# Designing a helical minibinder against a Pseudoduganella antirestriction protein

An exposed patch of leucines and aromatic rings edged by charged side chains poses a chemical problem: a binder has to cover the greasy surface without cutting those charges off from water or a partner. The largely helical site on this antirestriction protein from Pseudoduganella ginsengisoli was such a patch. All structures and effects on binding described here came from a prediction model, not from experiments.

Target sequence: MICRPGVVPRSLLPEIPMSNENRPITAAVIPEESRLEALPQAFGLAGLWVESMTYGFMRNIDPTYTGGYWDFFNLSNNGFYMAIQNGKPQRISTPNGYEAQVSADAAGIIASLYALGNLANRTEKDLFIEKYHQLMDYARTHPERGEILAAVD

Starting 90-residue binder: SSLKDQLEFMDKLISIVEKPEDKKDFIVEIVHRSLQLLKAWIEKGIYSEREVLEFLVELLEDARENTDDEEIIEMIDRVIELVEERLEEI

Predicted starting complex, target first:
């Protein structure tokens, strides 16, 4: 399912209380040798939608995006996100009207959240809802949490 | 069909979607990358050819809806036709 920008329906993204864990959520880049299995393991065949929609949302929030090599990240809470490897800070404009300068890591998290939120809404599958919230929990502790949370609100 | 035959079919599809080069089109790039991944998943035994091809039809139909470029639509329709023909054979 290729990206249809501008839609993250709030009705399928319920308000969930913060995790009861006090332990930090850590991100680990998936190494090259494990990269092929990353999307199938996290999402099955629908991992193609996650990847393509994340690229599409990045293109929509940053019109200067011309591609790049994306790292895949596993989160210690079983979450997942993608971000451009060694990317420069970039100016984003999100569908809710928010604008900011963010790191490539934060932009990747934002694009990944839009993709997962869109898939959760379209498919109503628990998998995408769970992945969305796992990434949101990580985002809430990120150094750029203010920007990320505002971008996906 | 043998794994070699399956991978050769995927290579045929990839060759049809050959032009991710100078004329950058987002839909063509997505389809090309998806074919490369699906081929690798067949090669590694992560998914069967049938699983991949059935999903690929869905992906291609969505890609078709996201472009109004006649050349890209014709390319996508050609790939869909080949995939559907292959699905009837296997």
């Amino acid at each position: 399912m290729i990206c249809r920008p501008g839609v993250v329906p709030r009705s399928l993204l319920p308000e969930i209380p913060m995790s009861n864990e006090n332990r930090p959520i850590t991100a680990a880049v998936i190494p090259e040798e494990s990269r092929l299995e990353a999307l199938p393991q996290a999402f099955g065949l629908a991992g193609l939608w996650v990847e393509s929609m994340t690229y599409g949302f990045m293109r929509n929030i940053d019109p200067t995006y011309t591609g790049g090599y994306w790292d895949f990240f596993n989160l210690s809470n079983n979450g997942f996100y993608m971000a451009i490897q060694n990317g420069k800070p970039q100016r984003i404009s999100t569908p809710n009207g928010y604008e900011a300068q963010v790191s490539a890591d934060a932009a990747g998290i934002i694009a990944s959240l839009y993709a997962l939120g869109n898939l959760a809404n379209r498919t109503e599958k628990d998998l995408f809802i769970e992945k969305y919230h796992q990434l949101m929990d990580y985002a809430r502790t990120h150094p750029e949490r203010g920007e990320i949370l505002a971008a996906v609100d | 069909s043998s794994l070699k035959d399956q991978l050769e079919f995927m290579d045929k599809l990839i060759s049809i979607v050959e032009k991710p080069e100078d004329k950058k089109d987002f839909i063509v790039e997505i389809v090309h990358r998806s074919l490369q991944l699906l081929k690798a998943w067949i090669e590694k035994g992560i998914y069967s050819e049938r699983e991949v091809l059935e999903f690929l039809v869905e992906l291609l139909e969505d890609a078709r809806e996201n472009t109004d470029d006649e050349e890209i639509i014709e390319m996508i329709d050609r790939v869909i036709e080949l995939v559907e023909e292959r699905l009837e054979e296997i």

The binder's second helix lay along the target from L36 to R59, while the following loop and third helix covered target P40, L45, L48 and W49. In each round a script mutated the parent, meaning the best binder so far. Mutations always refer to the binder.

## Round 1: F26D and W41L

F26 had rested on target Y55, G56 and R59. W41 had covered target L36, P40, L45 and L48 and hydrogen-bonded to the L36 backbone. Predicted affinity fell sharply. The model could not place the variant reliably, probably because two large nonpolar anchors had gone at once.

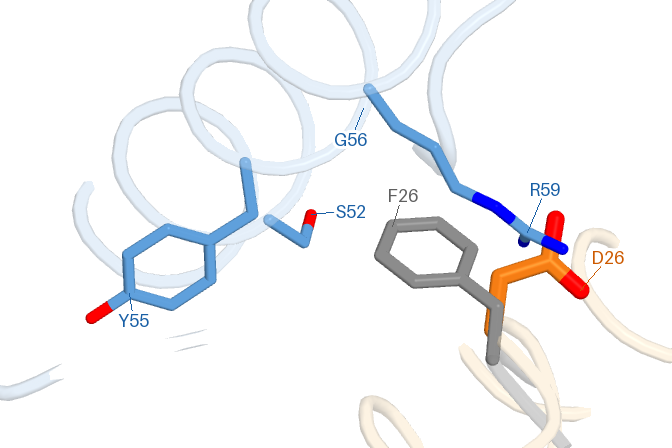
F26D overlaid on the parent's pose near target Y55, G56 and R59, with the old side chain gray, the new one orange and target residues blue. The close-ups each come from a single predicted structure, whose polar contacts are dashed; some don't hold up in repeat predictions, and the text doesn't count them.

## Round 2: I27M, F55M and E58D

I27 had touched target I2, F55 had spanned target L45, A46, L48 and W49, and E58 had grazed W49. The result was a large fall in predicted affinity. M27 found no stable partner and M55 missed A46, although D58 leaned on W49. Flexible methionines may have fitted less snugly.

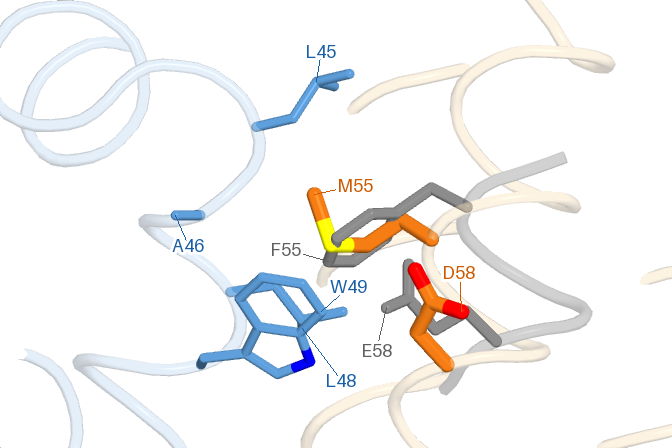
F55M and E58D beside target L45, A46, L48 and W49.

## Round 3: R33Q and F55R

R33 had formed a salt bridge with target E51 and a hydrogen bond to target Y55, while F55 had occupied the patch around target L48. Predicted affinity dropped steeply. No dependable pose emerged. Glutamine cannot form a salt bridge, and arginine probably put a charge into nonpolar surroundings.

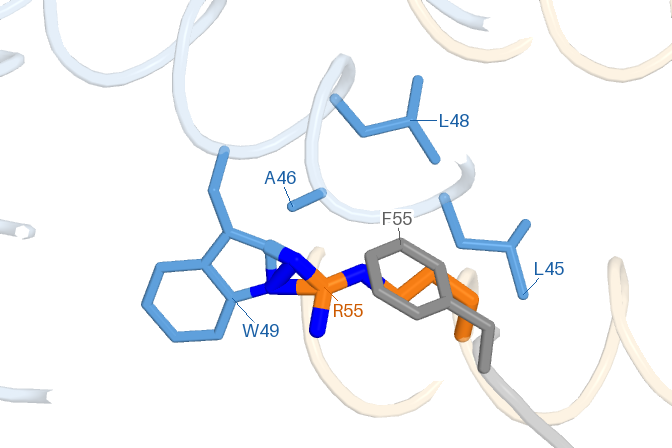
F55R among target L45, A46, L48 and W49.

## Round 4: K44G, E51D and A63M

K44 had lain against target L36 and paired with target E37. Binder E51 and A63 had only brushed target L45 and I2, respectively. This time predicted affinity fell. G44 lost the salt bridge and most of the packing, D51 stayed marginal, and M63 made no lasting contact. Glycine may also have loosened the helix.

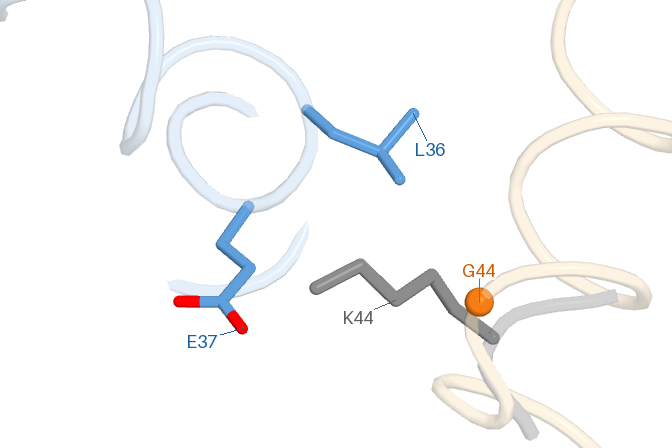
K44G next to target L36 and E37.

## Round 5: L38I, Y47E and E65I

L38 had contacted target L48, and E65 had skimmed target R4. Y47 had covered target P40, G44 and L45, hydrogen-bonding to the L45 backbone. A steep fall in predicted affinity followed. I38 retained L48 and I65 had no regular partner, while E47 kept only its packing on L45. A carboxylate was probably a poor substitute for the ring.

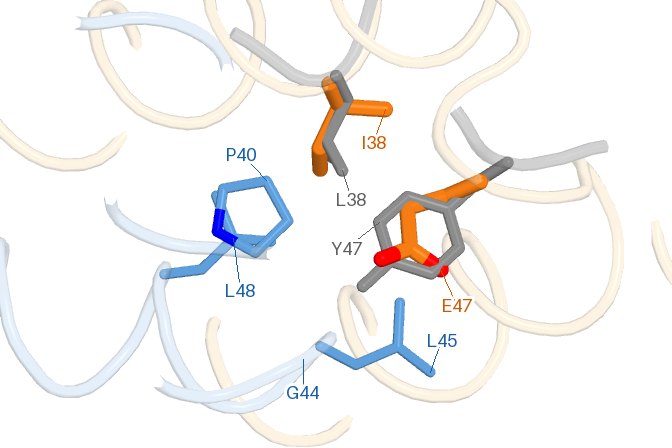
Y47E and L38I with target P40, G44, L45 and L48.

## Round 6: S34Y, L37N and Y47M

S34 had scarcely reached target L48, L37 had sat against it, and Y47 had bridged target P40, G44 and L45. Predicted affinity fell far below the parent's. Y34 and N37 gained hydrogen bonds to target S52 and E51, respectively, but M47 lost P40 and the backbone bond. The new bonds may merely have replaced bonds to water.

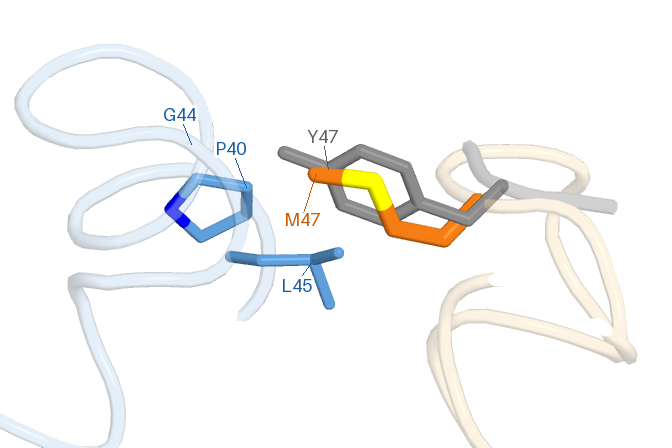
Y47M against target P40, G44 and L45.

## Round 7: D22P and F55V

D22 had made no persistent target contact, whereas F55 had touched target L45, A46, L48 and W49. Predicted affinity rose, and this variant became the parent. P22 stayed off the interface and V55 touched only L48. Binder Y47 gained a hydrogen bond to the target G44 backbone, while binder L37 left L48. The smaller valine may have let the loop settle, though proline could also have contributed.

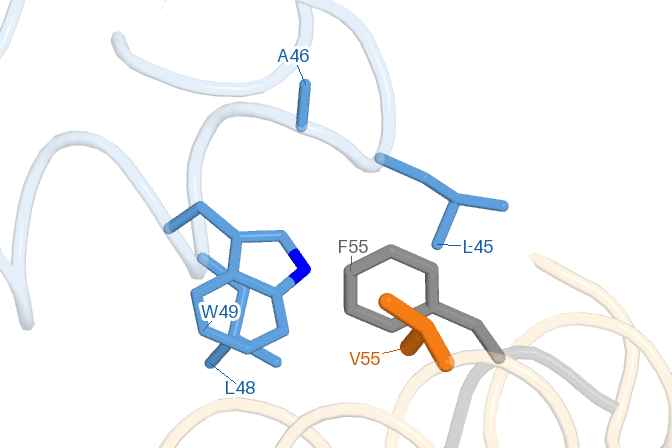
F55V facing target L45, A46, L48 and W49.

## Round 8: A40V and E58L

A40 had nestled against target L36, and E58 had lightly touched target W49. The pair lowered predicted affinity substantially. V40 still met L36 and L58 packed against W49, but binder V55 shifted from L48 to W49, and binder Y47 lost its bond to target G44. The added bulk may have nudged the helices out of position.

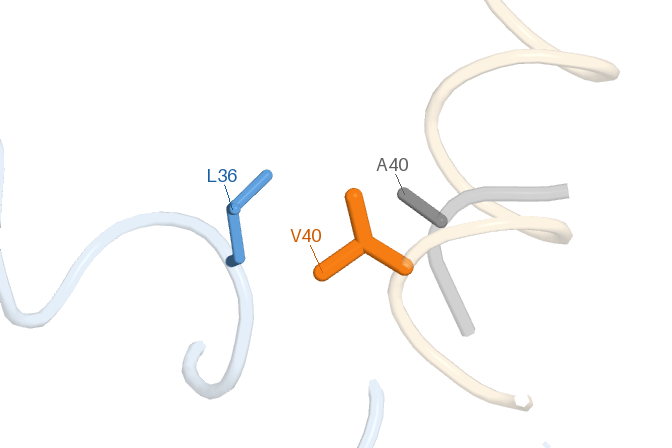
A40V beside target L36.

## Round 9: F26Y, R33Y and Y47H

In this parent, F26 had touched target Y55, G56, R59 and Y65, R33 had leaned on Y55, and Y47 had hydrogen-bonded to the target G44 and L45 backbones. Predicted affinity plunged. Y33 hydrogen-bonded to target E51, but Y26 lost both target tyrosines and H47 kept only packing on L45. Similar-looking rings apparently were not interchangeable, though either loss could have been responsible.

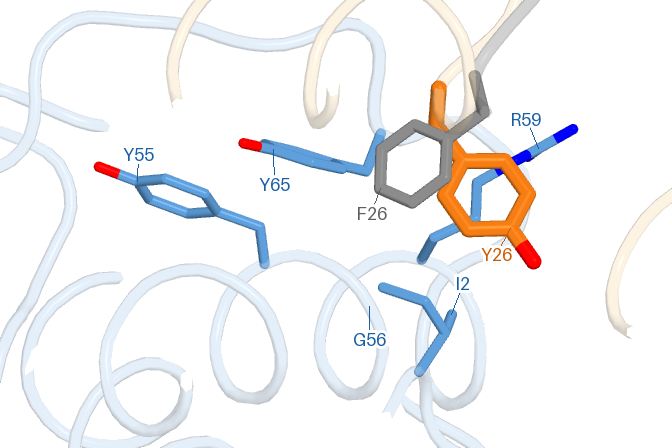
F26Y near target Y55, G56, R59 and Y65.

## Round 10: I42L, I46F and D62E

I42 had lacked a regular target partner, I46 had touched target L36 and P40, and D62 had rested on target W49. Together these raised predicted affinity, and all three were carried forward. L42 remained out of contact, F46 added target E37, and E62 kept W49 while forming a salt bridge with target R122. Glutamate's extra methylene plausibly supplied the reach, but its contribution was not isolated.

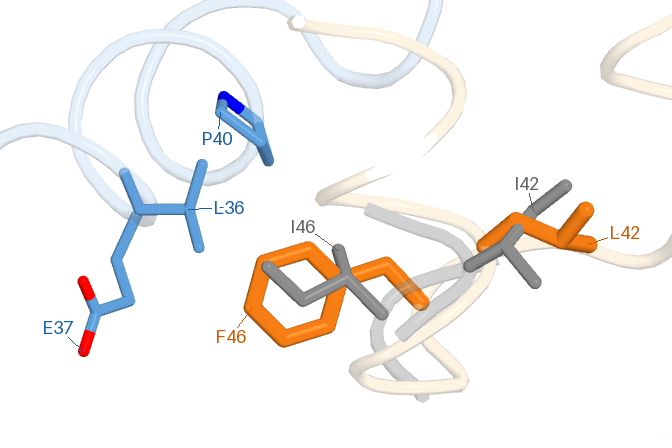
I46F and I42L with target L36, E37 and P40.

## Round 11: E21M, S34Q and R78E

Neither E21 nor R78 had consistently met the target, and S34 had grazed target L48 and S52. Predicted affinity rose, making this the new parent. M21 and E78 stayed off the interface, while Q34 packed against L48. Binder I30 gained target S52, and binder R33 moved onto target E51, close to the like-charged target R35. Glutamine probably filled space that serine had left, although the remote mutations may have helped.

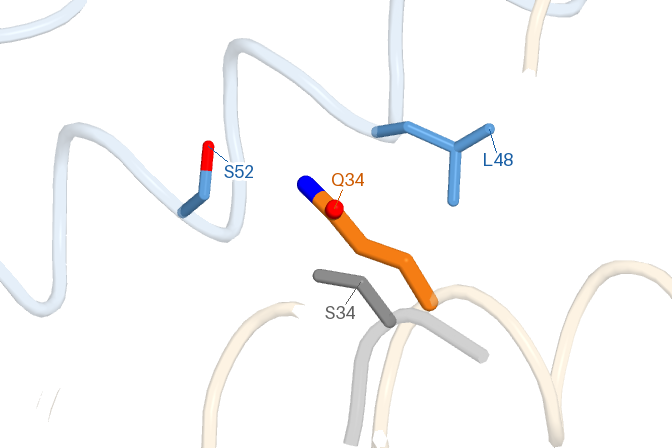
S34Q beside target L48 and S52.

## Round 12: A40W, K44R and E51K

A40 and K44 had both touched target L36, and binder E51 had brushed target L45. There was a large drop in predicted affinity. The variant had no trustworthy pose. One plausible cause was tryptophan crowding a space that had held only a methyl group.

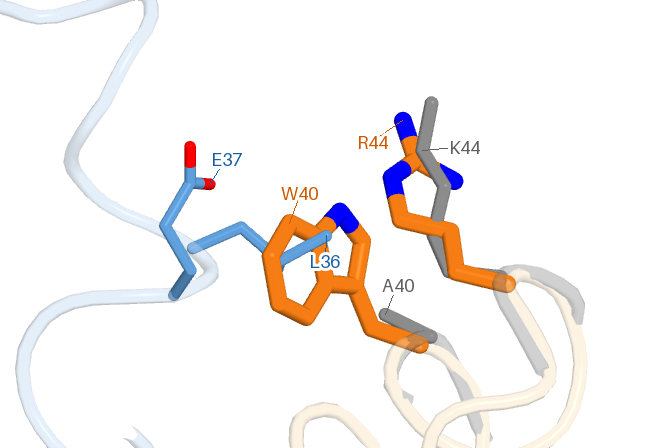
A40W and K44R overlaid on the parent's pose near target L36 and E37.

## Round 13: Q34S and V55F

These mutations restored starting residues where Q34 had contacted target L48 and V55 had contacted target L45 and W49. Predicted affinity declined. S34 still touched L48 and F55 regained its broad footprint, but binder E58 lost W49 and binder E62 lost its hydrogen bond to that residue. The larger ring may have displaced its neighbors, though the serine could share responsibility.

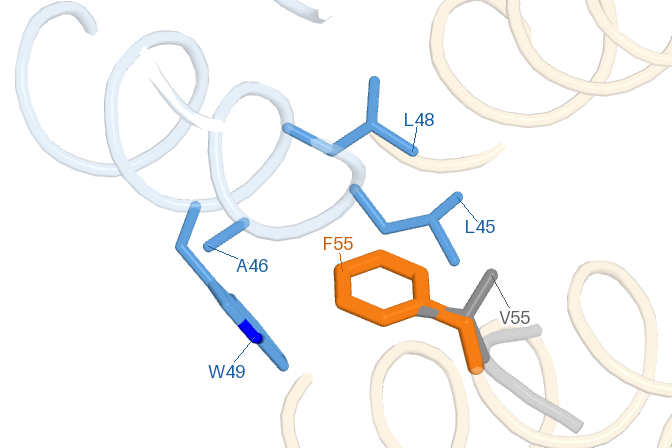
V55F against target L45, A46, L48 and W49.

## Round 14: K44M and F46L

K44 had lain on target L36, and F46 on target L36 and E37. Predicted affinity was essentially unchanged, and the parent stayed. M44 covered both residues, L46 moved to target P40, and binder W41 lost its packing on L36. This edge seemed to accept more than one nonpolar arrangement.

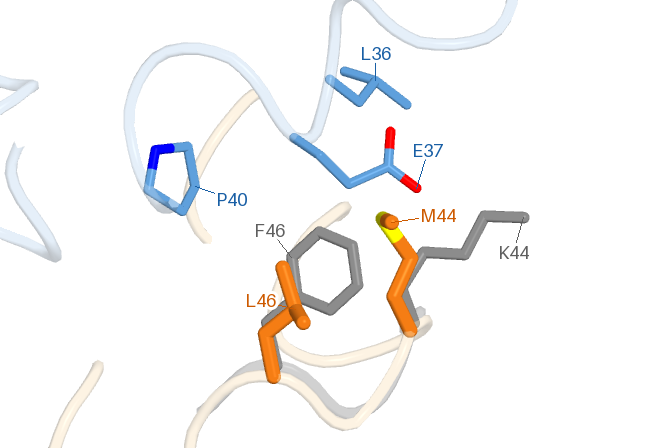
F46L and K44M around target L36, E37 and P40.

## Round 15: R33I, Y47F and V55I

R33 had paired with target E51, Y47 had hydrogen-bonded to the target L45 backbone, and V55 had touched L45 and W49. The combination reduced predicted affinity. I33 hardly reached E51, F47 packed well but lacked the hydrogen bond, and I55 kept only L45. Losing two polar interactions was a likely cause.

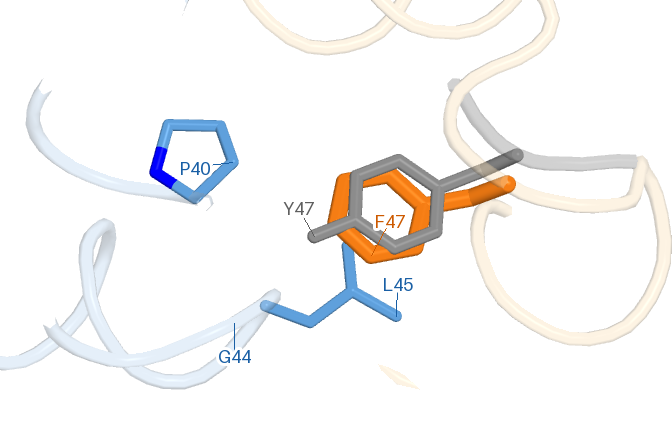
Y47F beside target P40, G44 and L45.

## Round 16: F46L and E62H

F46 had covered target L36 and E37, while E62 had hydrogen-bonded to target W49 and paired with target R122. Predicted affinity held roughly level, so neither mutation was kept. L46 moved to P40 and H62 simply packed on W49. Binder K44 regained its salt bridge with target E37, perhaps offsetting the lost one.

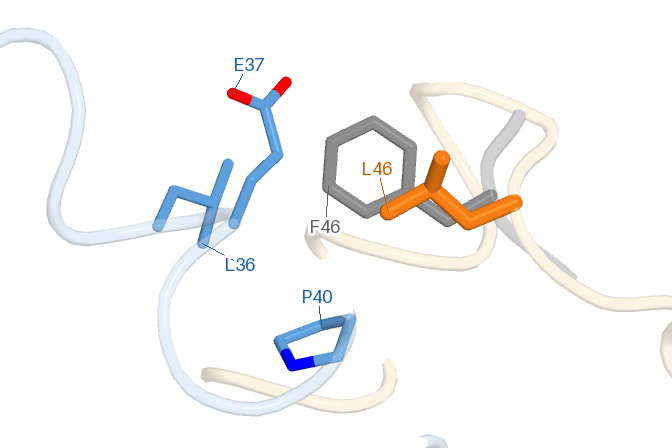
F46L near target L36, E37 and P40.

## What this target wants from a binder

The best design came from round 11, combining E21M, D22P, S34Q, I42L, I46F, F55V, D62E and R78E. Its modelled interface was confident, and its predicted affinity was far above the starting binder's.

Final binder: SSLKDQLEFMDKLISIVEKPMPKKDFIVEIVHRQLQLLKAWLEKGFYSEREVLEVLVELLEEARENTDDEEIIEMIDEVIELVEERLEEI

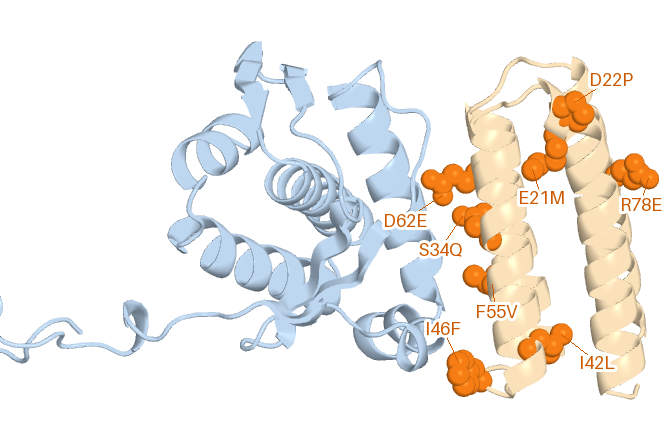
The final complex, with the target pale blue, the binder pale orange and side chains that differ from the start shown as orange spheres.

The predictions favored three aromatic anchors on the binder: F26 on target Y55, G56 and R59, W41 between target L36 and L48, and Y47 on target P40 and L45. The last two also hydrogen-bonded to the target backbone. Every replacement of these anchors lowered predicted affinity, although always alongside other mutations.

Between them, the preferred design used aliphatic binder residues I30, L37, L38 and L59, with a compact valine at 55 and glutamine at 34 helping to cover target L48 and W49. At the rim, the predictions favored arginine at 33 opposite target E51. Binder position 46 accepted phenylalanine or leucine, and the salt bridge from binder E62 to target R122 appeared dispensable.

The predictions argued against extra bulk at binder position 40, glycine at 44, and charge at 26, 47 or 55, with the caveat that none was tested alone.